Designing a nanobody against Caenorhabditis elegans dynein light chain 2

The target is probable dynein light chain 2, cytoplasmic, from Caenorhabditis elegans.

Target sequence: MSEEKIEVKETDMEDPQRDMVISVVREAQRLYNIDKDVAAFVKEELDKKFGATWHVICGKCFGSRVSYEMGHFILLKCNKVNVMIYKCGY

Starting nanobody, numbered sequentially along the chain: EVQLVESGGGLVQPGGSLTLSCAASGFDSTFAYMAWYRQAPGKKRELVAGVLLDGRAEYMDSVKGRFTISRDNAKNSVYLQMNSLRAEDTAVYYCAAVSASDNADYYWGQGTLVTVSS

In silico complex, binder last:
């Protein structure tokens, strides 16, 4: 098990939803080393379990401006990589 | 209408064991995630352990090796086996669940008190 922490930088999710999403991200990072593969895994799992449409951006450095459904945004930092996750659509 | 009901709390000596149970009623679908949280007086509520539908479990560092979370999907139930209990484990323990639905609806139980005292 990695000793590296997942830091919650910003979220409007409630605790159980937040912690569930973190568990999905941790699994993605255990399975994949490439940012696009991590993002794809997280998006597909969330779409499958909770319906469309989730968006995931992974990278060391990026600017962003997004619109999202209230209660469905989280920005994580995993080691040196930021993972932004939000639901927008329907 | 969905209710989570915890049981199994109580007074136990340090080094002792307890099993917490949480059963869901009024729910006829699947929880994507079930978890135990705890809150000691004057402290923030914290995740103790969580388990995904496929059985993958995660634990806070201070309970690893001592606590085991498990779920029974047929009964919509989640359990926390707590071994080698310490005074710092004293808290109200809450069951939580997240439904596999478009809104990822979440639910909390009312809590069960665990007191670890000599």
């Amino acid at each position: 098990m990695s000793e590296e922490k997942i830091e919650v930088k910003e979220t409007d999710m409630e605790d159980p939803q937040r912690d569930m999403v973190i568990s999905v991200v941790r699994e993605a990072q255990r399975l994949y080393n490439i940012d696009k593969d991590v993002a794809a895994f997280v998006k597909e799992e969330l779409d499958k379990k909770f319906g469309a449409t989730w968006h995931v951006i992974c990278g060391k450095c990026f600017g962003s401006r997004v619109s999202y459904e209230m209660g469905h945004f989280i920005l994580l930092k995993c080691n040196k990589v930021n993972v932004m996750i939000y639901k927008c659509g329907y | 209408e969905v209710q989570l009901v915890e049981s199994g709390g109580g007074l136990v000596q340090p080094g002792g064991s307890l099993t917490l149970s949480c059963a869901a009623s009024g729910f006829d679908s699947t929880f994507a995630y079930m978890a135990w949280y705890r809150q000691a007086p004057g402290k923030k509520r914290e995740l103790v352990a969580g388990v995904l539908l496929d059985g993958r479990a995660e634990y806070m560092d201070s309970v690893k090796g001592r606590f085991t979370i498990s779920r029974d999907n047929a009964k919509n139930s989640v359990y926390l086996q707590m071994n080698s209990l310490r005074a710092e484990d004293t808290a109200v323990y809450y069951c939580a669940a997240v439904s596999a639905s478009d809104n990822a609806d979440y639910y909390w139980g009312q809590g069960t008190l665990v007191t670890v005292s000599s």

All structures here are predicted, and each binding outcome comes from scoring those models rather than from measurement.

1. Q: In the binder's CDR3 loop, A100 only grazes target K49 and F50. What does A100Y do? A: It probably ranks worse than the start, so alanine stays. The tyrosine rests against target K49, and binder N103 gains a backbone hydrogen bond to target Q17. These added contacts do not explain the apparent decline.

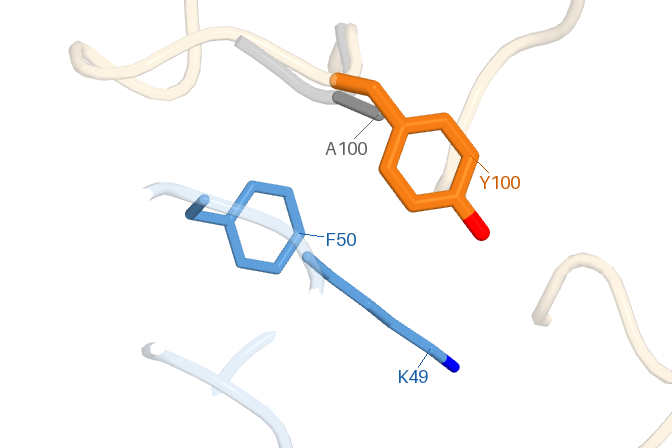
A100Y beside target K49 and F50, with the old side chain gray, the new one orange and target residues blue. The close-ups each come from a single predicted structure, whose polar contacts are dashed; the discussion ignores those that don't recur across predictions.

2. Q: Also in CDR3, A104 lies against target F50 and hydrogen-bonds through its backbone to target Q17. How does A104I fare? A: It ranks about the same and is not kept. Isoleucine preserves the bond and reaches into a pocket of target Q17, F50, W54 and H72. That gain may be offset elsewhere, since binder Y37 loses its hydrogen bond to the target D15 backbone.

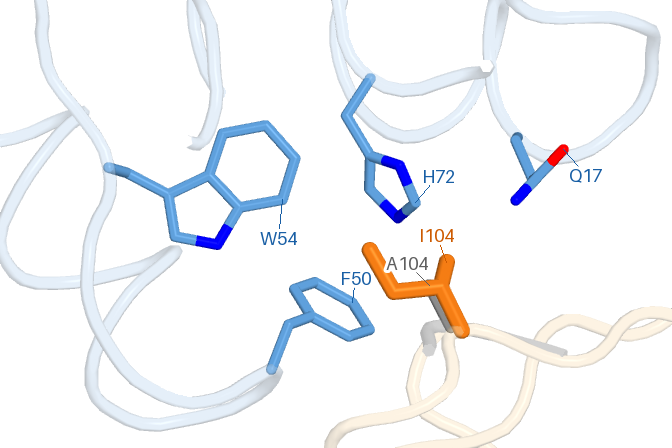
A104I with target Q17, F50, W54 and H72.

3. Q: L52 in CDR2 leans on target S23. What follows when L52G removes its side chain? A: Predicted affinity holds level, and leucine stays. Glycine makes no lasting contact and binder E58 loses its hydrogen bond to target S23, but binder E58 and Y59 now meet target E3. The leucine's packing seems dispensable.

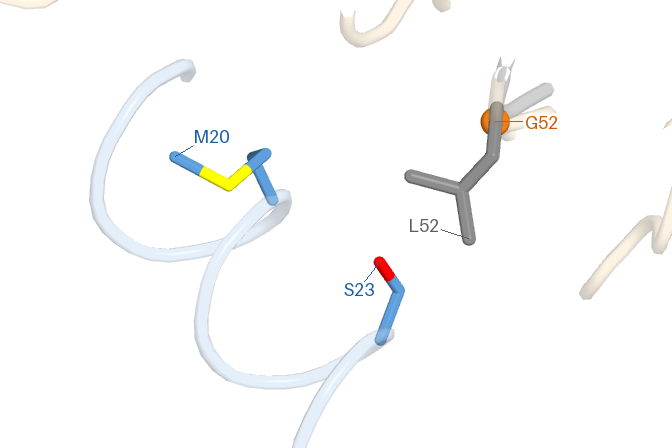
L52G near target M20 and S23.

4. Q: N103 in CDR3 only brushes target Q17 and H72. Does the positive charge of N103R make a difference? A: The mutant is comparable by the score and is set aside. Arginine finds no steady partner on the target, which may be why its charge matters little.

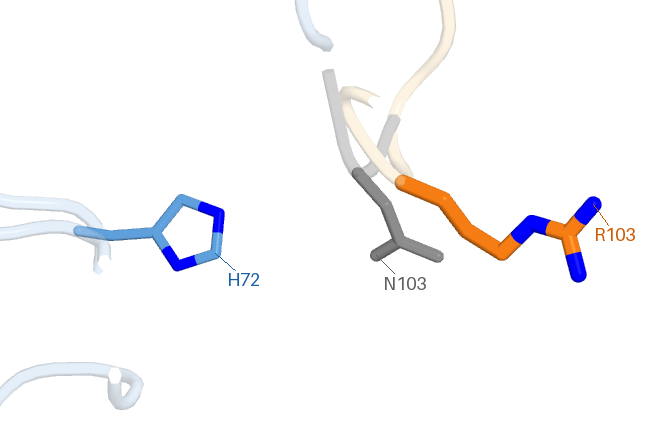
N103R near target H72.

5. Q: Binder A104 still contacts target Q17 and F50. What about the small, branched side chain of A104V? A: Predicted affinity falls, so alanine remains. Valine merely skims target H72, giving up the F50 contact and the backbone bond to Q17, while binder D102 loses its backbone bond to target K87. Valine may be bulky enough to displace the loop yet too short to reach into the pocket as isoleucine does.

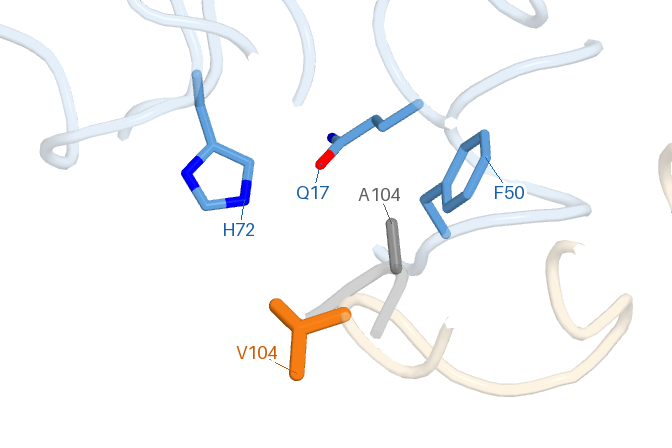
A104V with target Q17, F50 and H72.

6. Q: A104S adds a hydroxyl to the same binder alanine beside target Q17 and F50. Where does it rank? A: It roughly ties with the start and is not adopted. Serine keeps the backbone bond to target Q17 but no longer sits against F50. Compared with valine, this suggests that holding the backbone in place matters more than alanine's small hydrophobic contact.

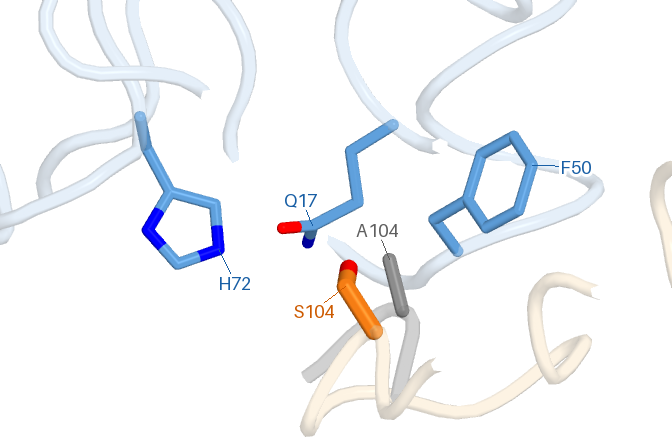
A104S with target Q17, F50 and H72.

7. Q: E58 in CDR2 lies against target S23 and R26, with a hydrogen bond to the first and a salt bridge to the second, while S99 in CDR3 grazes target F50. What does E58D/S99A do? A: It is superior by the score and becomes the best design so far. Aspartate keeps both polar interactions, and alanine remains at the fringe of target F50. The shorter acid may hold its partners with less flexibility to lose, though this mutant alone cannot separate the substitutions.

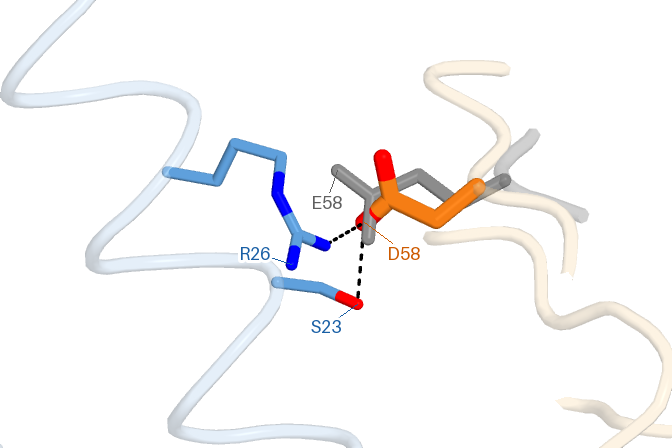
E58D with target S23 and R26.

8. Q: The binder's new A99 has only slight contact with target F50. What comes of enlarging it with A99I? A: The ranking hardly moves, and alanine stays. Isoleucine engages target F50 no more than alanine does, so this position seems poorly placed to use extra hydrophobic bulk.

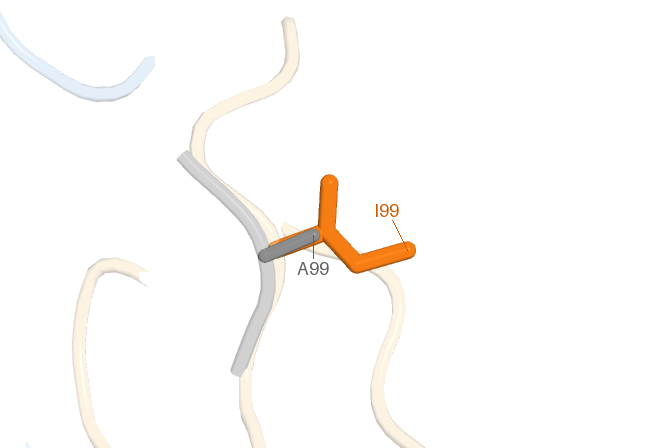
A99I, with no target residue close enough to be drawn.

9. Q: With E58D/S99A in place, binder A104 still touches target F50 and bonds to Q17. How does A104I fare in this setting? A: Predicted affinity rises slightly, and the substitution is carried forward. Isoleucine again fits among target Q17, F50, W54 and H72 with the backbone bond intact. This time binder Y37 keeps its bond to target D15, and binder D102 gains a backbone bond to target H72, which may let the extra packing pay off.

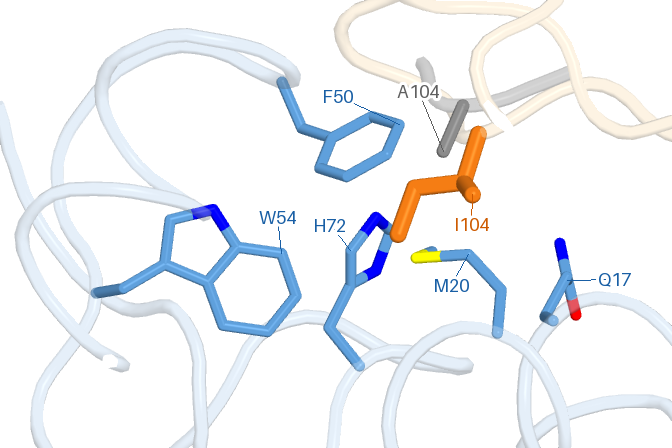
A104I among target Q17, M20, F50, W54 and H72.

10. Q: Binder D58 hydrogen-bonds to target S23 and pairs with target R26. What happens when D58E restores the original glutamate? A: The mutant ranks worse, so aspartate stays. Glutamate keeps both partners and adds a salt bridge to target R30, but the bonds from binder Y37 to target D15 and binder D102 to target H72 disappear. The longer chain may shift how the nanobody sits. This reversal supports a role for aspartate in the gain from E58D/S99A.

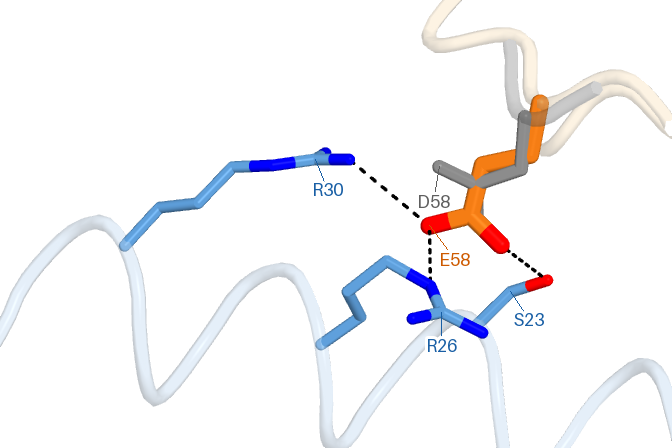
D58E with target S23, R26 and R30.

11. Q: In CDR3, A100 skims target K49 and F50, while Y106 lies across target E14, P16 and Q17. What is the effect of A100W/Y106E? A: The pair is expected to hurt and is dropped. Tryptophan meets target K49, and glutamate touches target P16 and hydrogen-bonds to Q17 but leaves E14. Binder R56 also loses its salt bridge to target E27. Trading a ring for an acid near an acidic patch may be costly, but either substitution could be responsible.

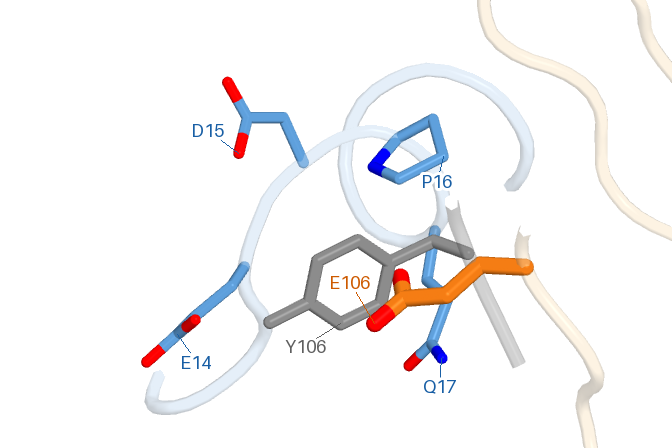
Y106E with target E14, D15, P16 and Q17.

12. Q: Binder D58 engages target S23 and R26, and the backbone of D102 in CDR3 bonds to target H72 and K87. How does D58W/D102E compare? A: Predicted affinity is about unchanged, and neither substitution is kept. Tryptophan exchanges the polar bonds for packing against target M1 and R26, while glutamate retains only the backbone bond to target K87. The ring's broad surface may make up for the lost salt bridge.

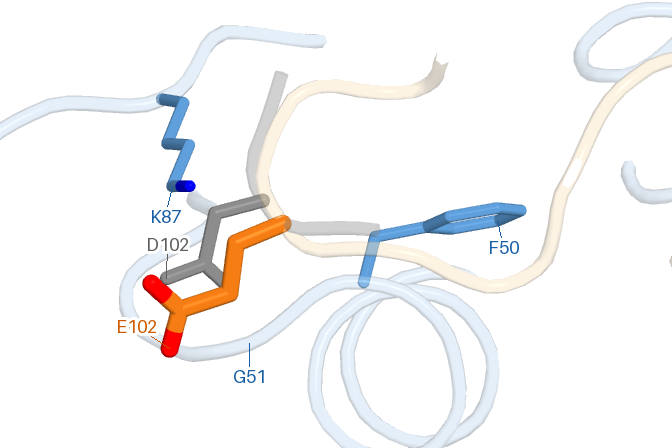
D102E with target F50, G51 and K87.

13. Q: Binder N103 makes only glancing contact with target Q17 and H72. What does the hydrophobic substitution N103I bring? A: Predicted affinity falls sharply, and asparagine stays. The new isoleucine contacts target M13, Q17, M20, F50, W54 and H72 and forms a backbone bond to Q17, while binder D102 loses its bonds to target H72 and K87. It appears to claim the pocket used by binder I104, pulling the loop out of register. One residue can gain contacts at the expense of the whole design.

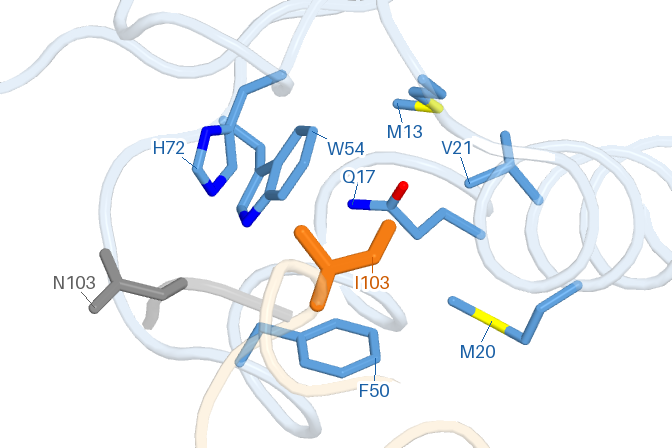
N103I, with the old binder laid onto the new pose, among target M13, Q17, M20, V21, F50, W54 and H72.

14. Q: Binder D102 bonds through its backbone to target H72 and K87, and its neighbor N103 brushes target Q17 and H72. Where does D102E/N103L land? A: It is slightly inferior by the score and is not kept. Leucine stays at the edge of target Q17 and H72, and glutamate holds the bond to K87 but not H72. Staying outside the pocket may make leucine less disruptive than isoleucine, although the paired substitutions leave the cause uncertain.

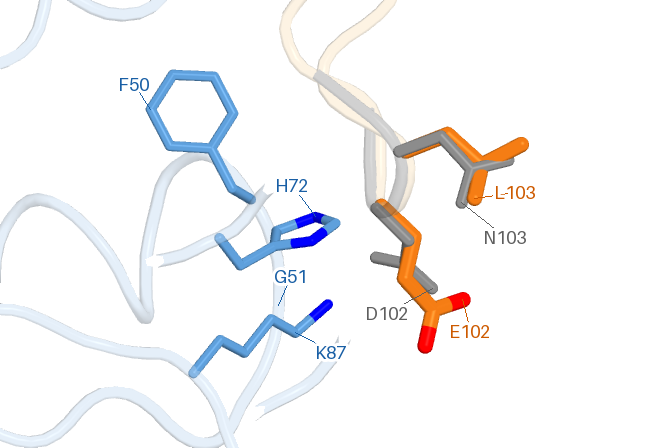
D102E/N103L with target F50, G51, H72 and K87.

15. Q: S101 in CDR3 lightly touches target K49 and F50, and binder Y106 covers target E14, P16 and Q17. What results from S101L/Y106S? A: The mutant ranks worse and is discarded. Leucine finds no stable contact, and serine keeps target P16 and hydrogen-bonds to Q17 but loses E14. As with Y106E, a polar bond may be a poor replacement for the ring, though neither mutant isolates that effect.

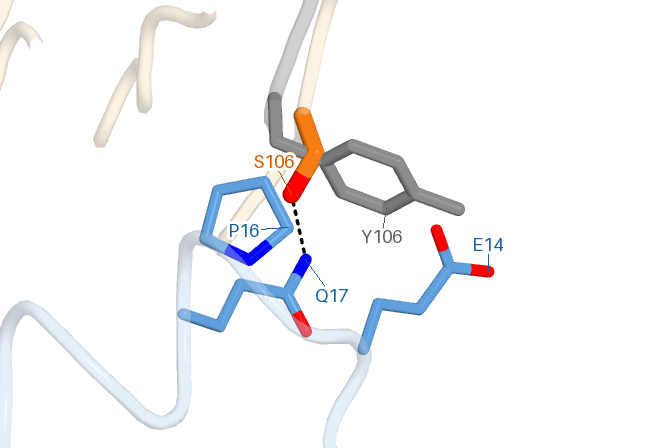
Y106S with target E14, P16 and Q17.

16. Q: Binder A100 sits at the margin of target K49 and F50. What does A100W do on its own? A: It is expected to hurt, so alanine is retained. Tryptophan lies against target K49, as tyrosine does here, and the contacts show no clear cause for the decline. Both results suggest that a large ring is awkward at this point in the loop.

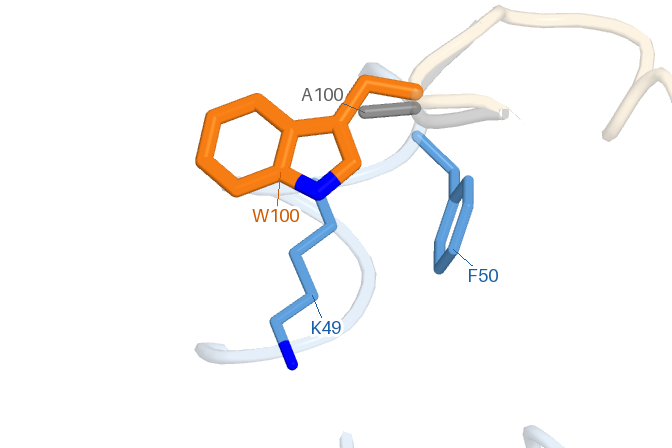
A100W beside target K49 and F50.

17. Q: Binder I104 occupies the pocket of target Q17, F50, W54 and H72. How does the unbranched side chain of I104M compare? A: Predicted affinity rises, making this the best design so far. Methionine keeps those contacts and the backbone bond to target Q17, and also reaches target M13. Its length and flexibility probably let it fill the pocket more fully without disturbing the loop.

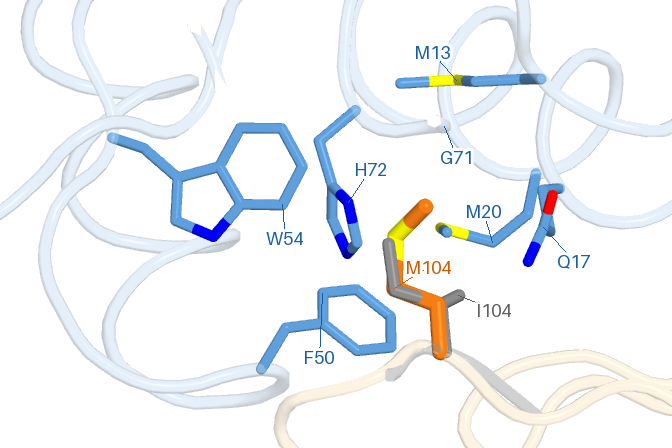
I104M among target M13, Q17, M20, F50, W54, G71 and H72.

18. Q: R56 in CDR2 rests on target E27 and R30, forming a salt bridge with the former while close to the latter's positive charge. What does R56S change? A: It ranks about level, and arginine stays. Serine still touches target E27 and hydrogen-bonds to R30, but the E27 salt bridge goes, as does that between binder D58 and target R26. Relief from repulsion may balance the lost attraction.

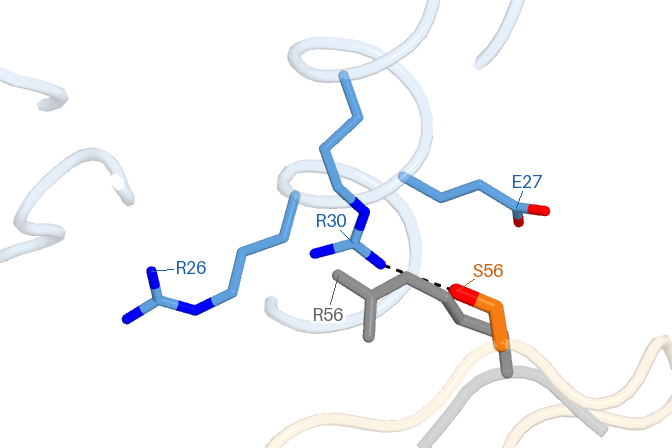
R56S with target R26, E27 and R30.

The best design overall carries E58D/S99A/A104M. It ranks far better than the start, and its interface is predicted with confidence.

Final sequence: EVQLVESGGGLVQPGGSLTLSCAASGFDSTFAYMAWYRQAPGKKRELVAGVLLDGRADYMDSVKGRFTISRDNAKNSVYLQMNSLRAEDTAVYYCAAVAASDNMDYYWGQGTLVTVSS

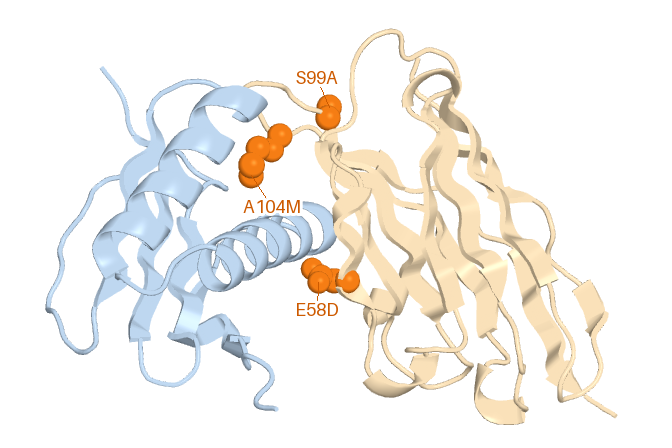
The final complex, with the target pale blue, the binder pale orange and the side chains of E58D/S99A/A104M as orange spheres.

The predictions favor a long, flexible, hydrophobic side chain at binder position 104, filling the pocket of target M13, Q17, F50, W54 and H72 while its backbone bonds to Q17. Methionine does this best among the residues tried. At binder position 58, they prefer aspartate to glutamate for meeting target S23 and R26.

Around these sites, the modelled interface uses binder Y33 and Y37 against the target's D15, D19 and M20, and binder A96, V98, Y106 and W108 around target P16. Of these, only Y106 is varied, always alongside another substitution, and its ring seems worth keeping. Binder positions 52, 56 and 99 tolerate the alternatives tried.

The predictions argue against valine at binder position 104, large aromatic rings at 100 and, most strongly, isoleucine at 103. They favor added packing where it leaves the CDR3 backbone bonded to target Q17 and K87, with position 104 in the pocket.